# Side-chain changes in a minibinder against MtlR

The target was the mannitol repressor MtlR from Psychromonas.

Target sequence: MTKFARLKFDIDIVETLSEAETPYDFFTASFDLFEDAVDILIQNVFRKDDYAVKYAVEPLLSRDGPLAHLPVRIKLLYGLGLLSQGSYQDIEKFIGLKEFVQSEGESIEFLSLALIERLNAIRAVAKILPPNLGDNQLEESSHYIVQMKLEQNRQVIKSSLILAITEIIKELHRDTPLS

Starting binder: MTLKEIREWLKEGKGGFAVVRKDFLALFEAAEKVRKSPPPDKEKAVERLQKIVERLAENVAKLQ

Predicted complex (target, then binder):
């Protein structure tokens, strides 16, 4: 991947995820970004000009193939040694977060303790996410100050997640030994 | 990545799981057999390829 293509992809990640206002929208968009990043990895590793790739690998990974969906695709890459255990586990946990926020509907917010606890279980996120974001020490503050601090904390969580996702995708493409 | 490079990567086994790497390598070999087979033998070669695809998908789905 060229420097310009890498930079444009990183910018698209930031723009896409910054626009998500709810965890539901955020983790749905994150899933789509991981799908795109995994597709890029597969295309970089398995060149289409090889007969075996065109005849066997592409039908296997096609929309109608047995390994079409992201959760199974990352298992294949992990099983082949093309995806590190850390990256594999982080992406699986992001998939689980998408499922979690979808099952809870839009009632889950970025400051929800249930979400923050799950975020801290993701290795790439735990390295970046500040402690005590769900804990507010603004006693007796005005309503406007409290709302400003809550918005700031929501943006800190979103920014931390964007950085973690960007790092995971960078490692995904760096962990490929032949590109 | 060339076919030769992919095969060497899979044989070295520096990561992943041996059963998955072996199934994926068998997939490449079966695809070559389909390409090289004359018409009366292609149908059998395709059937063998399809069985390997099914086995690979099953072994991949079992990974934690």
């Amino acid at each position: 991947m060229t420097k310009f293509a890498r930079l444009k992809f990183d910018i698209d990640i930031v723009e896409t995820l910054s626009e998500a206002e709810t965890p539901y929208d955020f983790f749905t968009a994150s899933f789509d970004l991981f799908e795109d990043a995994v597709d890029i990895l597969i295309q970089n590793v398995f060149r289409k000009d090889d007969y075996a790739v065109k005849y066997a690998v592409e039908p296997l990974l096609s929309r109608d193939g047995p390994l079409a969906h992201l959760p199974v695709r990352i298992k294949l890459l992990y099983g082949l040694g093309l995806l590190s255990q850390g990256s594999y586990q982080d992406i699986e946990k992001f998939i689980g977060l998408k499922e979690f926020v979808q099952s809870e509907g839009e009632s889950i917010e970025f400051l929800s303790l249930a979400l923050i606890e799950r975020l801290n279980a993701i290795r790439a996120v735990a390295k970046i996410l500040p402690p005590n974001l769900g804990d507010n020490q603004l006693e007796e503050s005005s309503h406007y100050i409290v709302q400003m601090k809550l918005e700031q904390n929501r943006q800190v969580i979103k920014s931390s997640l964007i950085l973690a996702i960007t790092e995971i995708i960078k490692e995904l493409h760096r962990d490929t030994p032949l590109s | 990545m060339t076919l030769k490079e992919i095969r060497e990567w899979l044989k070295e086994g520096k990561g992943g799981f041996a059963v998955v790497r072996k199934d994926f390598l068998a997939l490449f070999e079966a695809a070559e057999k389909v390409r090289k087979s004359p018409p009366p033998d292609k149908e059998k070669a395709v059937e063998r390829l399809q069985k390997i695809v099914e086995r690979l998908a099953e072994n991949v789905a079992k990974l934690q």

All structures and binding outcomes here were computed, not measured.

## 1. R21→M, F24→Y, V60→D

Set against the template (the best design so far, here the starting binder), this variant was predicted to bind far more weakly. It could not be placed reliably on the target. In the template, binder helix 2 had put R21 against target L80 and F24 against F46, V57, L76 and L80, while V60 on helix 3 met target L67, K75 and L76. A hydroxyl and a carboxylate probably suited these largely nonpolar surroundings poorly, though no change was isolated.

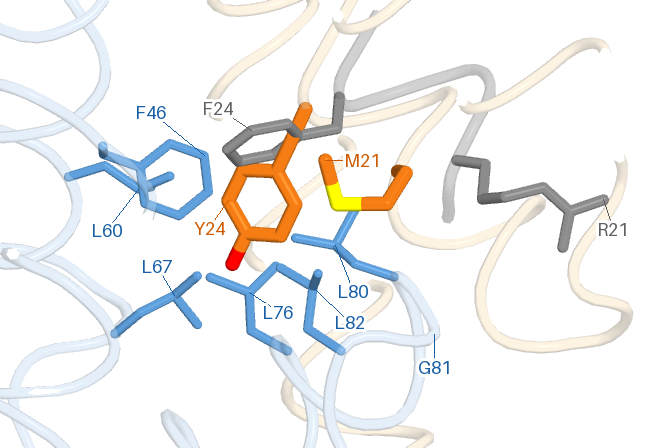
F24→Y and R21→M are overlaid on the template pose near target F46, L76 and L80, with old side chains gray, new ones orange and target residues blue. Here and below, any dashes link polar atoms that lie close in one sampled model; the text goes by what most predictions agree on, which may be fewer bonds.

## 2. V20→Q

The V20→Q variant lost predicted affinity. Valine on binder helix 2 had rested on target G79 and L80, and glutamine left the binding mode uncertain. Glycine lets a helix approach closely, so a longer, polar side chain may have fitted badly there.

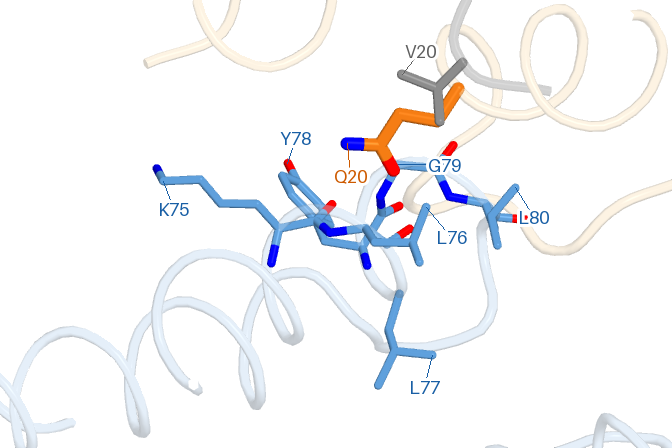
V20→Q is overlaid on the template pose beside target G79 and L80.

## 3. V46→E

The V46→E variant's modelled affinity appeared higher than the template's. Valine on binder helix 3 had only grazed target Y55, whereas glutamate hydrogen-bonded to it. A carboxylate is a good partner for a tyrosine hydroxyl, which plausibly explained the gain. This variant became the template.

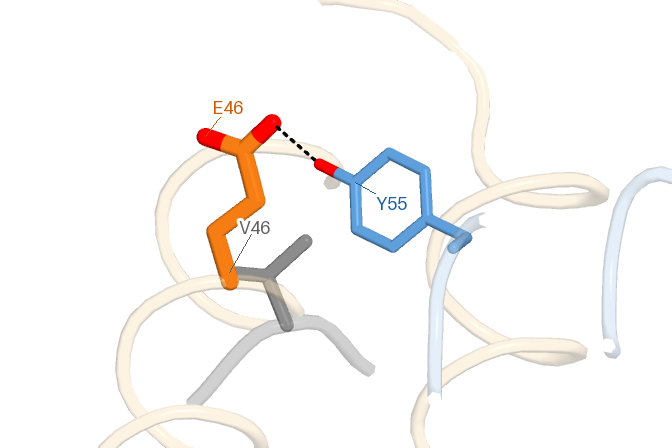
V46→E is shown with target Y55.

## 4. F24→L, A31→Q, A61→L

Compared with the template, this variant had far inferior predicted binding. No dependable complex emerged. Binder F24 had covered target F46, L76 and L80, while A31 had skimmed target A52, Y55 and A56, and A61 had brushed target K75. Losing the ring or crowding either alanine site could have been responsible.

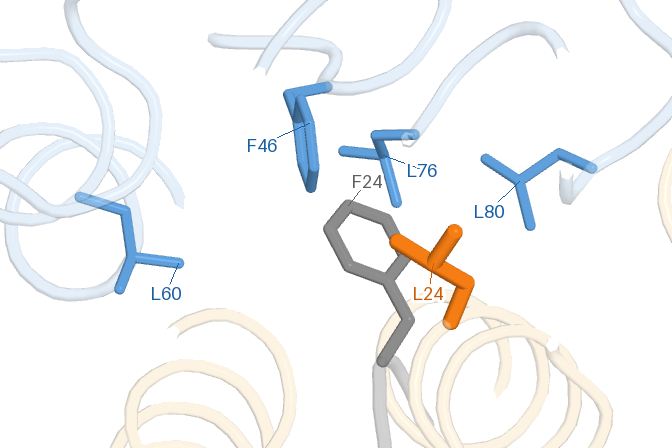
F24→L is shown near target F46, L76 and L80.

## 5. V20→H, V34→A, R35→Y

This variant lost a great deal of predicted affinity, and its position on the target was unresolved. Along binder helix 2, V20 had contacted target G79 and L80, V34 had met Y55, and R35 had met Y51. Histidine may have repeated glutamine's problem at position 20, although the other changes could also have contributed.

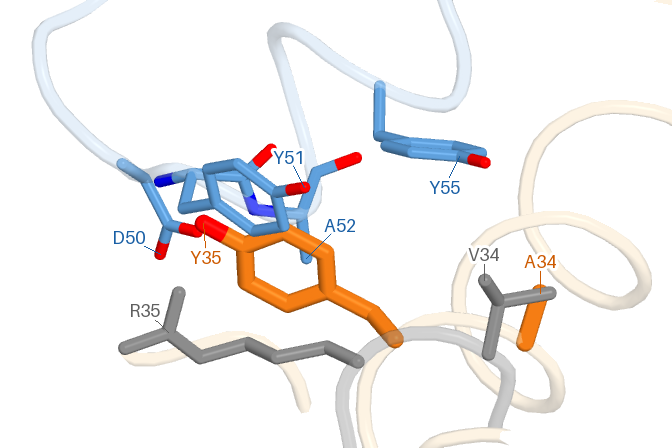
R35→Y and V34→A are overlaid on the template pose near target Y51 and Y55.

## 6. V53→E

The computed affinity of V53→E seemed lower than the template's. Valine on binder helix 3 had leaned on target P66, and glutamate lay against target L60 instead. Neither side chain can pair with a carboxylate, so the charge was probably a liability.

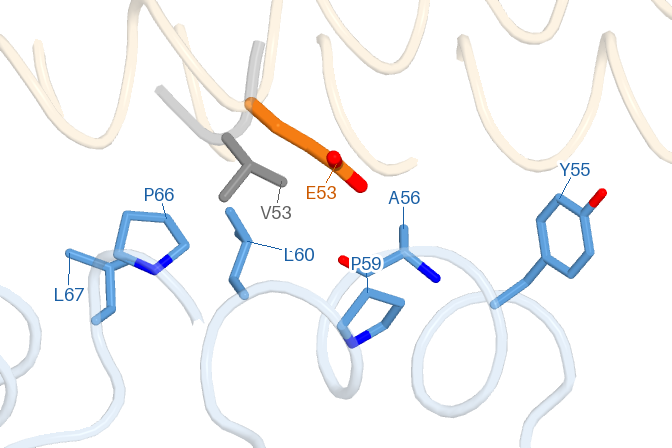
V53→E is shown near target L60 and P66.

## 7. G16→K, F24→H, L56→I

Against the template, this variant's binding was predicted to be much poorer. Its docking was too uncertain to read new contacts. Binder loop residue G16 had skirted target Y78 through G81, and L56 on helix 3 had just reached target L76. Lysine may have crowded the loop, and histidine offered a smaller, more polar ring than F24 to target F46, L76 and L80.

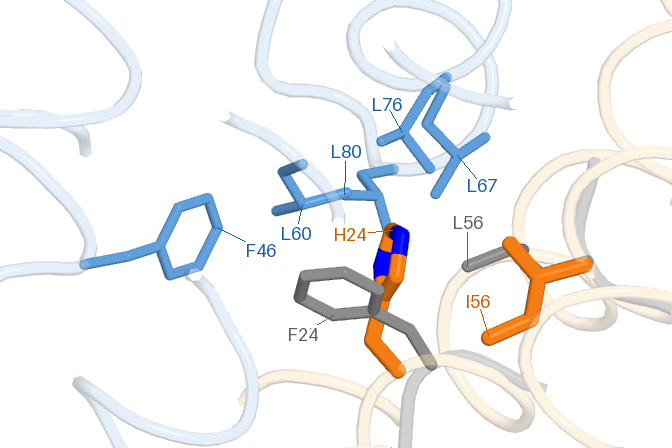
F24→H and L56→I are overlaid on the template pose near target F46, L76 and L80.

## 8. L3→R, V20→I, L63→T

This variant gave up predicted affinity. On binder helix 1, R3 traded leucine's contact with target A52 for a salt bridge to D50. Binder I20 still touched target G79 and L80, and T63 kept the backbone hydrogen bond to target K75, but binder Q64 lost its backbone bond to target Y88. The new salt bridge was evidently not enough to carry the combination.

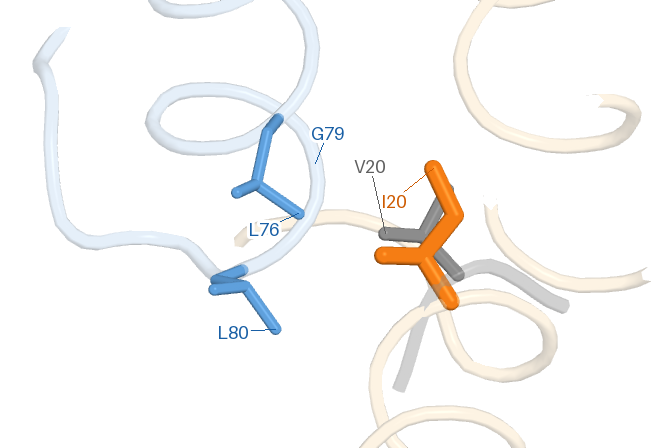
V20→I is shown with target L76, G79 and L80.

## 9. L3→A, F17→S, R35→E

This variant's modelled affinity appeared far higher than the template's. Binder A3 left target A52 and made a backbone hydrogen bond to D50. In the binder loop, S17 lost the ring's contacts with target Y78 and G79 but kept the backbone bond to G79, and neighbouring G16 gained one to Y78. Binder E35 touched target Y51, as arginine had.

Smaller side chains may have let the backbones settle together, though the credit belonged to the set. All three changes entered the template.

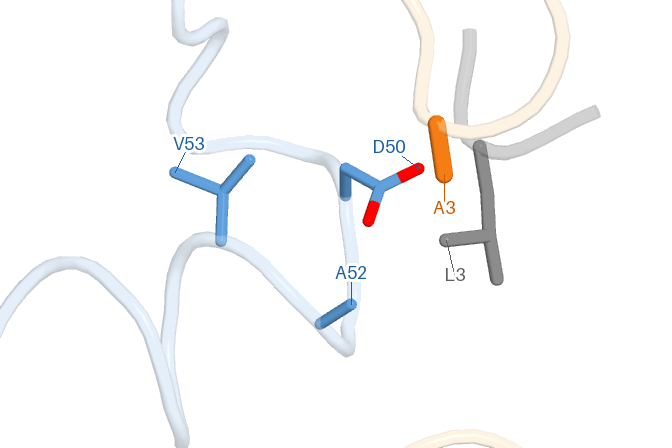
L3→A is shown near target D50 and A52.

## 10. A3→Y, L10→M, L27→F

Next to the template, this variant was computed to bind far less well. Binder Y3 kept the backbone bond to target D50 and added contacts with target A52 and V53. Binder M10 stayed on target L80, F27 extended from target A56 to L60, and binder L56 gained contact with target L67. However, the bond between binder G16 and target Y78 disappeared, suggesting that the added bulk disturbed the loop's seating.

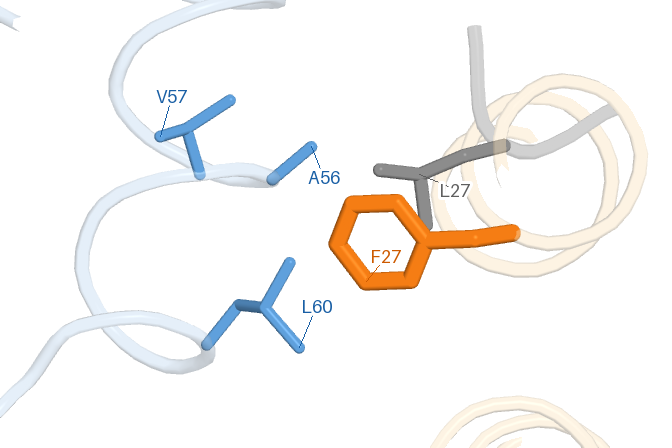
L27→F is shown with target A56, V57 and L60.

## 11. M1→I, F28→V, V34→K

This variant shed much of its predicted affinity. At the binder's N-terminus, I1 held on to target V45 but lost L178. On helix 2, V28 scarcely reached target A52, which phenylalanine had covered, and K34 lost valine's faint contact with target Y51. Binder L10 also left target L80, F24 left L76, and G16 lost its bond to Y78, pointing to a general loosening.

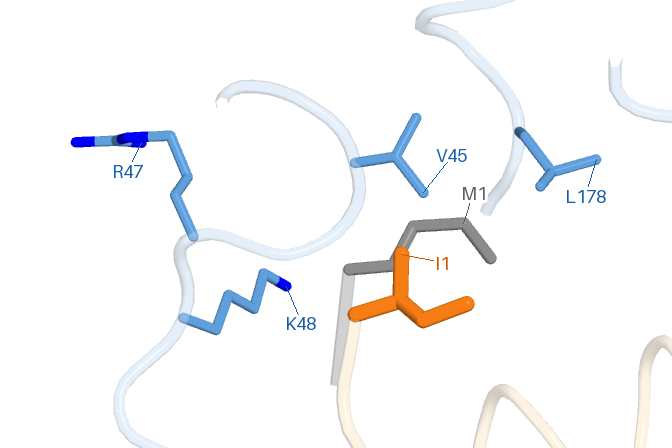
M1→I is shown near target V45 and L178.

## 12. M1→W, V60→W, Q64→H

The predicted affinity of this variant seemed far below the template's, and no trustworthy arrangement was found. Binder M1 had touched target V45 and L178, V60 had sat against target L67, K75 and L76, and Q64 had made a backbone bond to target Y88. Tryptophan may simply have been too large, especially in place of valine.

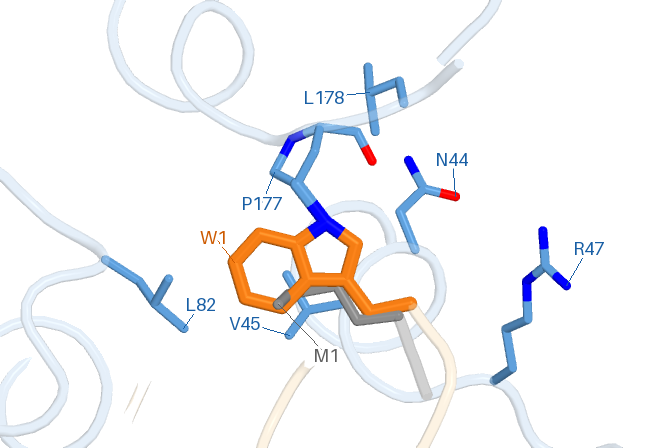
M1→W is shown near target V45 and L178.

## 13. L56→F

Set beside the template, L56→F was predicted to be the weaker binder. Leucine on binder helix 3 had only brushed target L60, while phenylalanine pressed against L60 and L76. Yet binder M1, L6 or any neighbour could not benefit directly from that distant site.

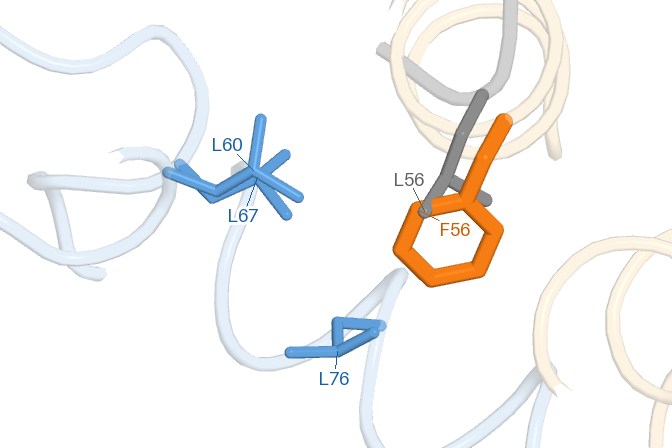
L56→F is shown with target L60, L67 and L76.

## 14. S17→K, F24→L, L63→E

This variant suffered a large loss of predicted affinity and adopted a different pose. Binder K17 kept the backbone bond to target G79 and added contacts with Y78 and G79. Binder L24 touched target L76, G79 and L80 but missed F46 and V57. Binder E63 lost both the hydrogen bond and the packing with target K75, only grazing Y78. Weakening those two anchors may have let the binder shift.

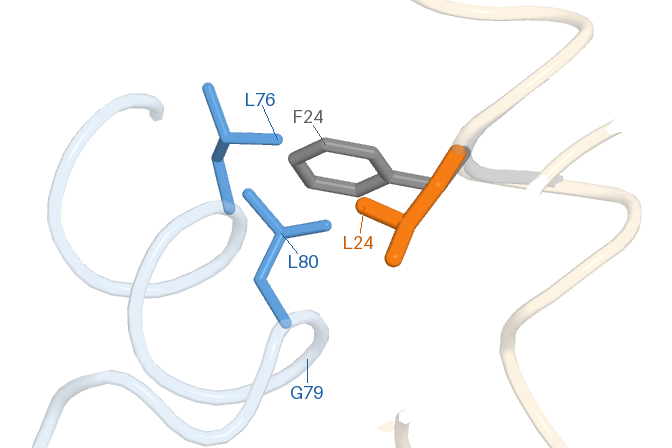
F24→L is shown near target L76, G79 and L80, with the old binder laid onto the new pose.

## 15. I6→L, Q50→R, L63→V

This variant's computed affinity appeared higher than the template's. On binder helix 1, L6 reached target V45 as well as F46. Near the C-terminus, V63 kept leucine's interactions with target K75 and added Y78. Binder position 50 had no persistent target contact before or after.

Elsewhere, binder M1 moved its backbone bond from target V45 to N44, A3 swapped its bond to target D50 for simple contact, and L27 gained target V57. Better nonpolar fit was a plausible cause, though no change was isolated. This variant became the template.

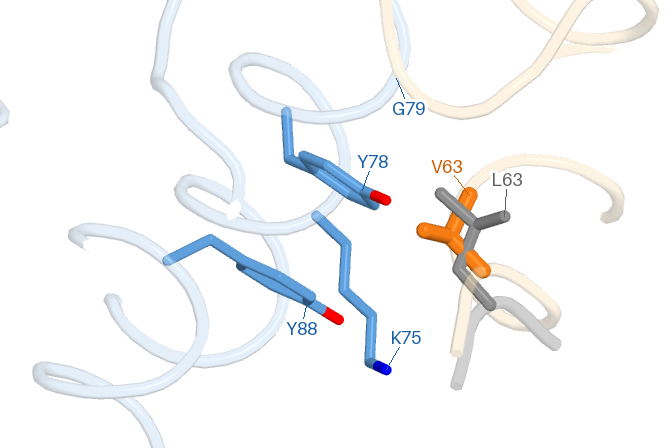
L63→V is shown with target K75 and Y78.

## 16. L10→E, R21→F, L27→K

Compared with the template, this variant was predicted to bind far worse, with no reliable placement. Binder L10 and R21 had both contacted target L80, and L27 had lain on target A56 and V57. Replacing the leucines with charged residues probably spoiled those nonpolar contacts, while the effect of F21 could not be separated.

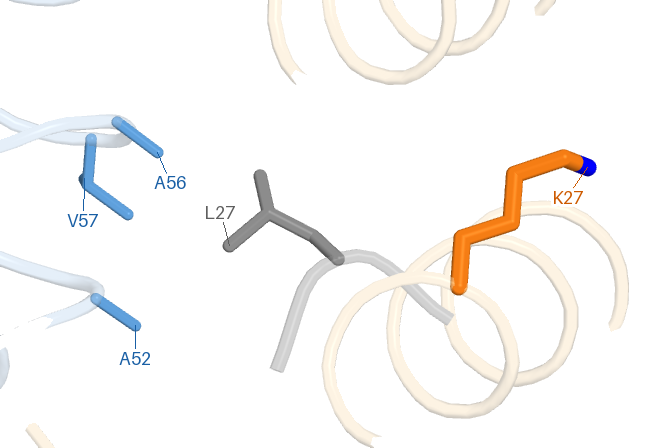
L27→K is overlaid on the template pose near target A56 and V57.

## What the predictions favored

The best design was variant 15, carrying L3→A, I6→L, F17→S, R35→E, V46→E, Q50→R and L63→V. It was predicted to bind far better than the start, with a confidently modelled interface.

Final binder: MTAKELREWLKEGKGGSAVVRKDFLALFEAAEKVEKSPPPDKEKAEERLRKIVERLAENVAKVQ

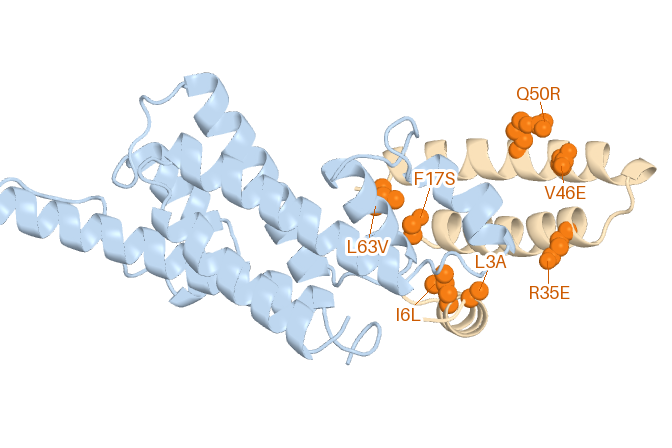
The final complex is shown with the target pale blue, the binder pale orange and the changed side chains as orange spheres.

The predictions favored a nonpolar centre, with binder F24 against target F46, V57, L76 and L80. Every variant replacing that phenylalanine fared far worse, although always with other changes. Around it, the best design used compact valines at binder positions 20, 53, 60 and 63, and leucines at 6, 10 and 27.

The target's Y78 to G81 stretch supplied backbone hydrogen bonds to binder G16, S17 and W9, while target N44 and K75 held the binder's ends through M1 and V63. Small residues at binder positions 3 and 17 accompanied the largest gain. Glutamate at binder position 46 was the only change that helped on its own, though its bond to target Y55 was not among the final design's contacts.

The predictions argued against polar or charged side chains on the nonpolar face, most clearly at binder positions 20 and 53. They also disfavored extra bulk, as at binder position 56, where the phenylalanine variant gained local contacts but lost those of binder M1, I6 and L10 with target V45, F46 and L80.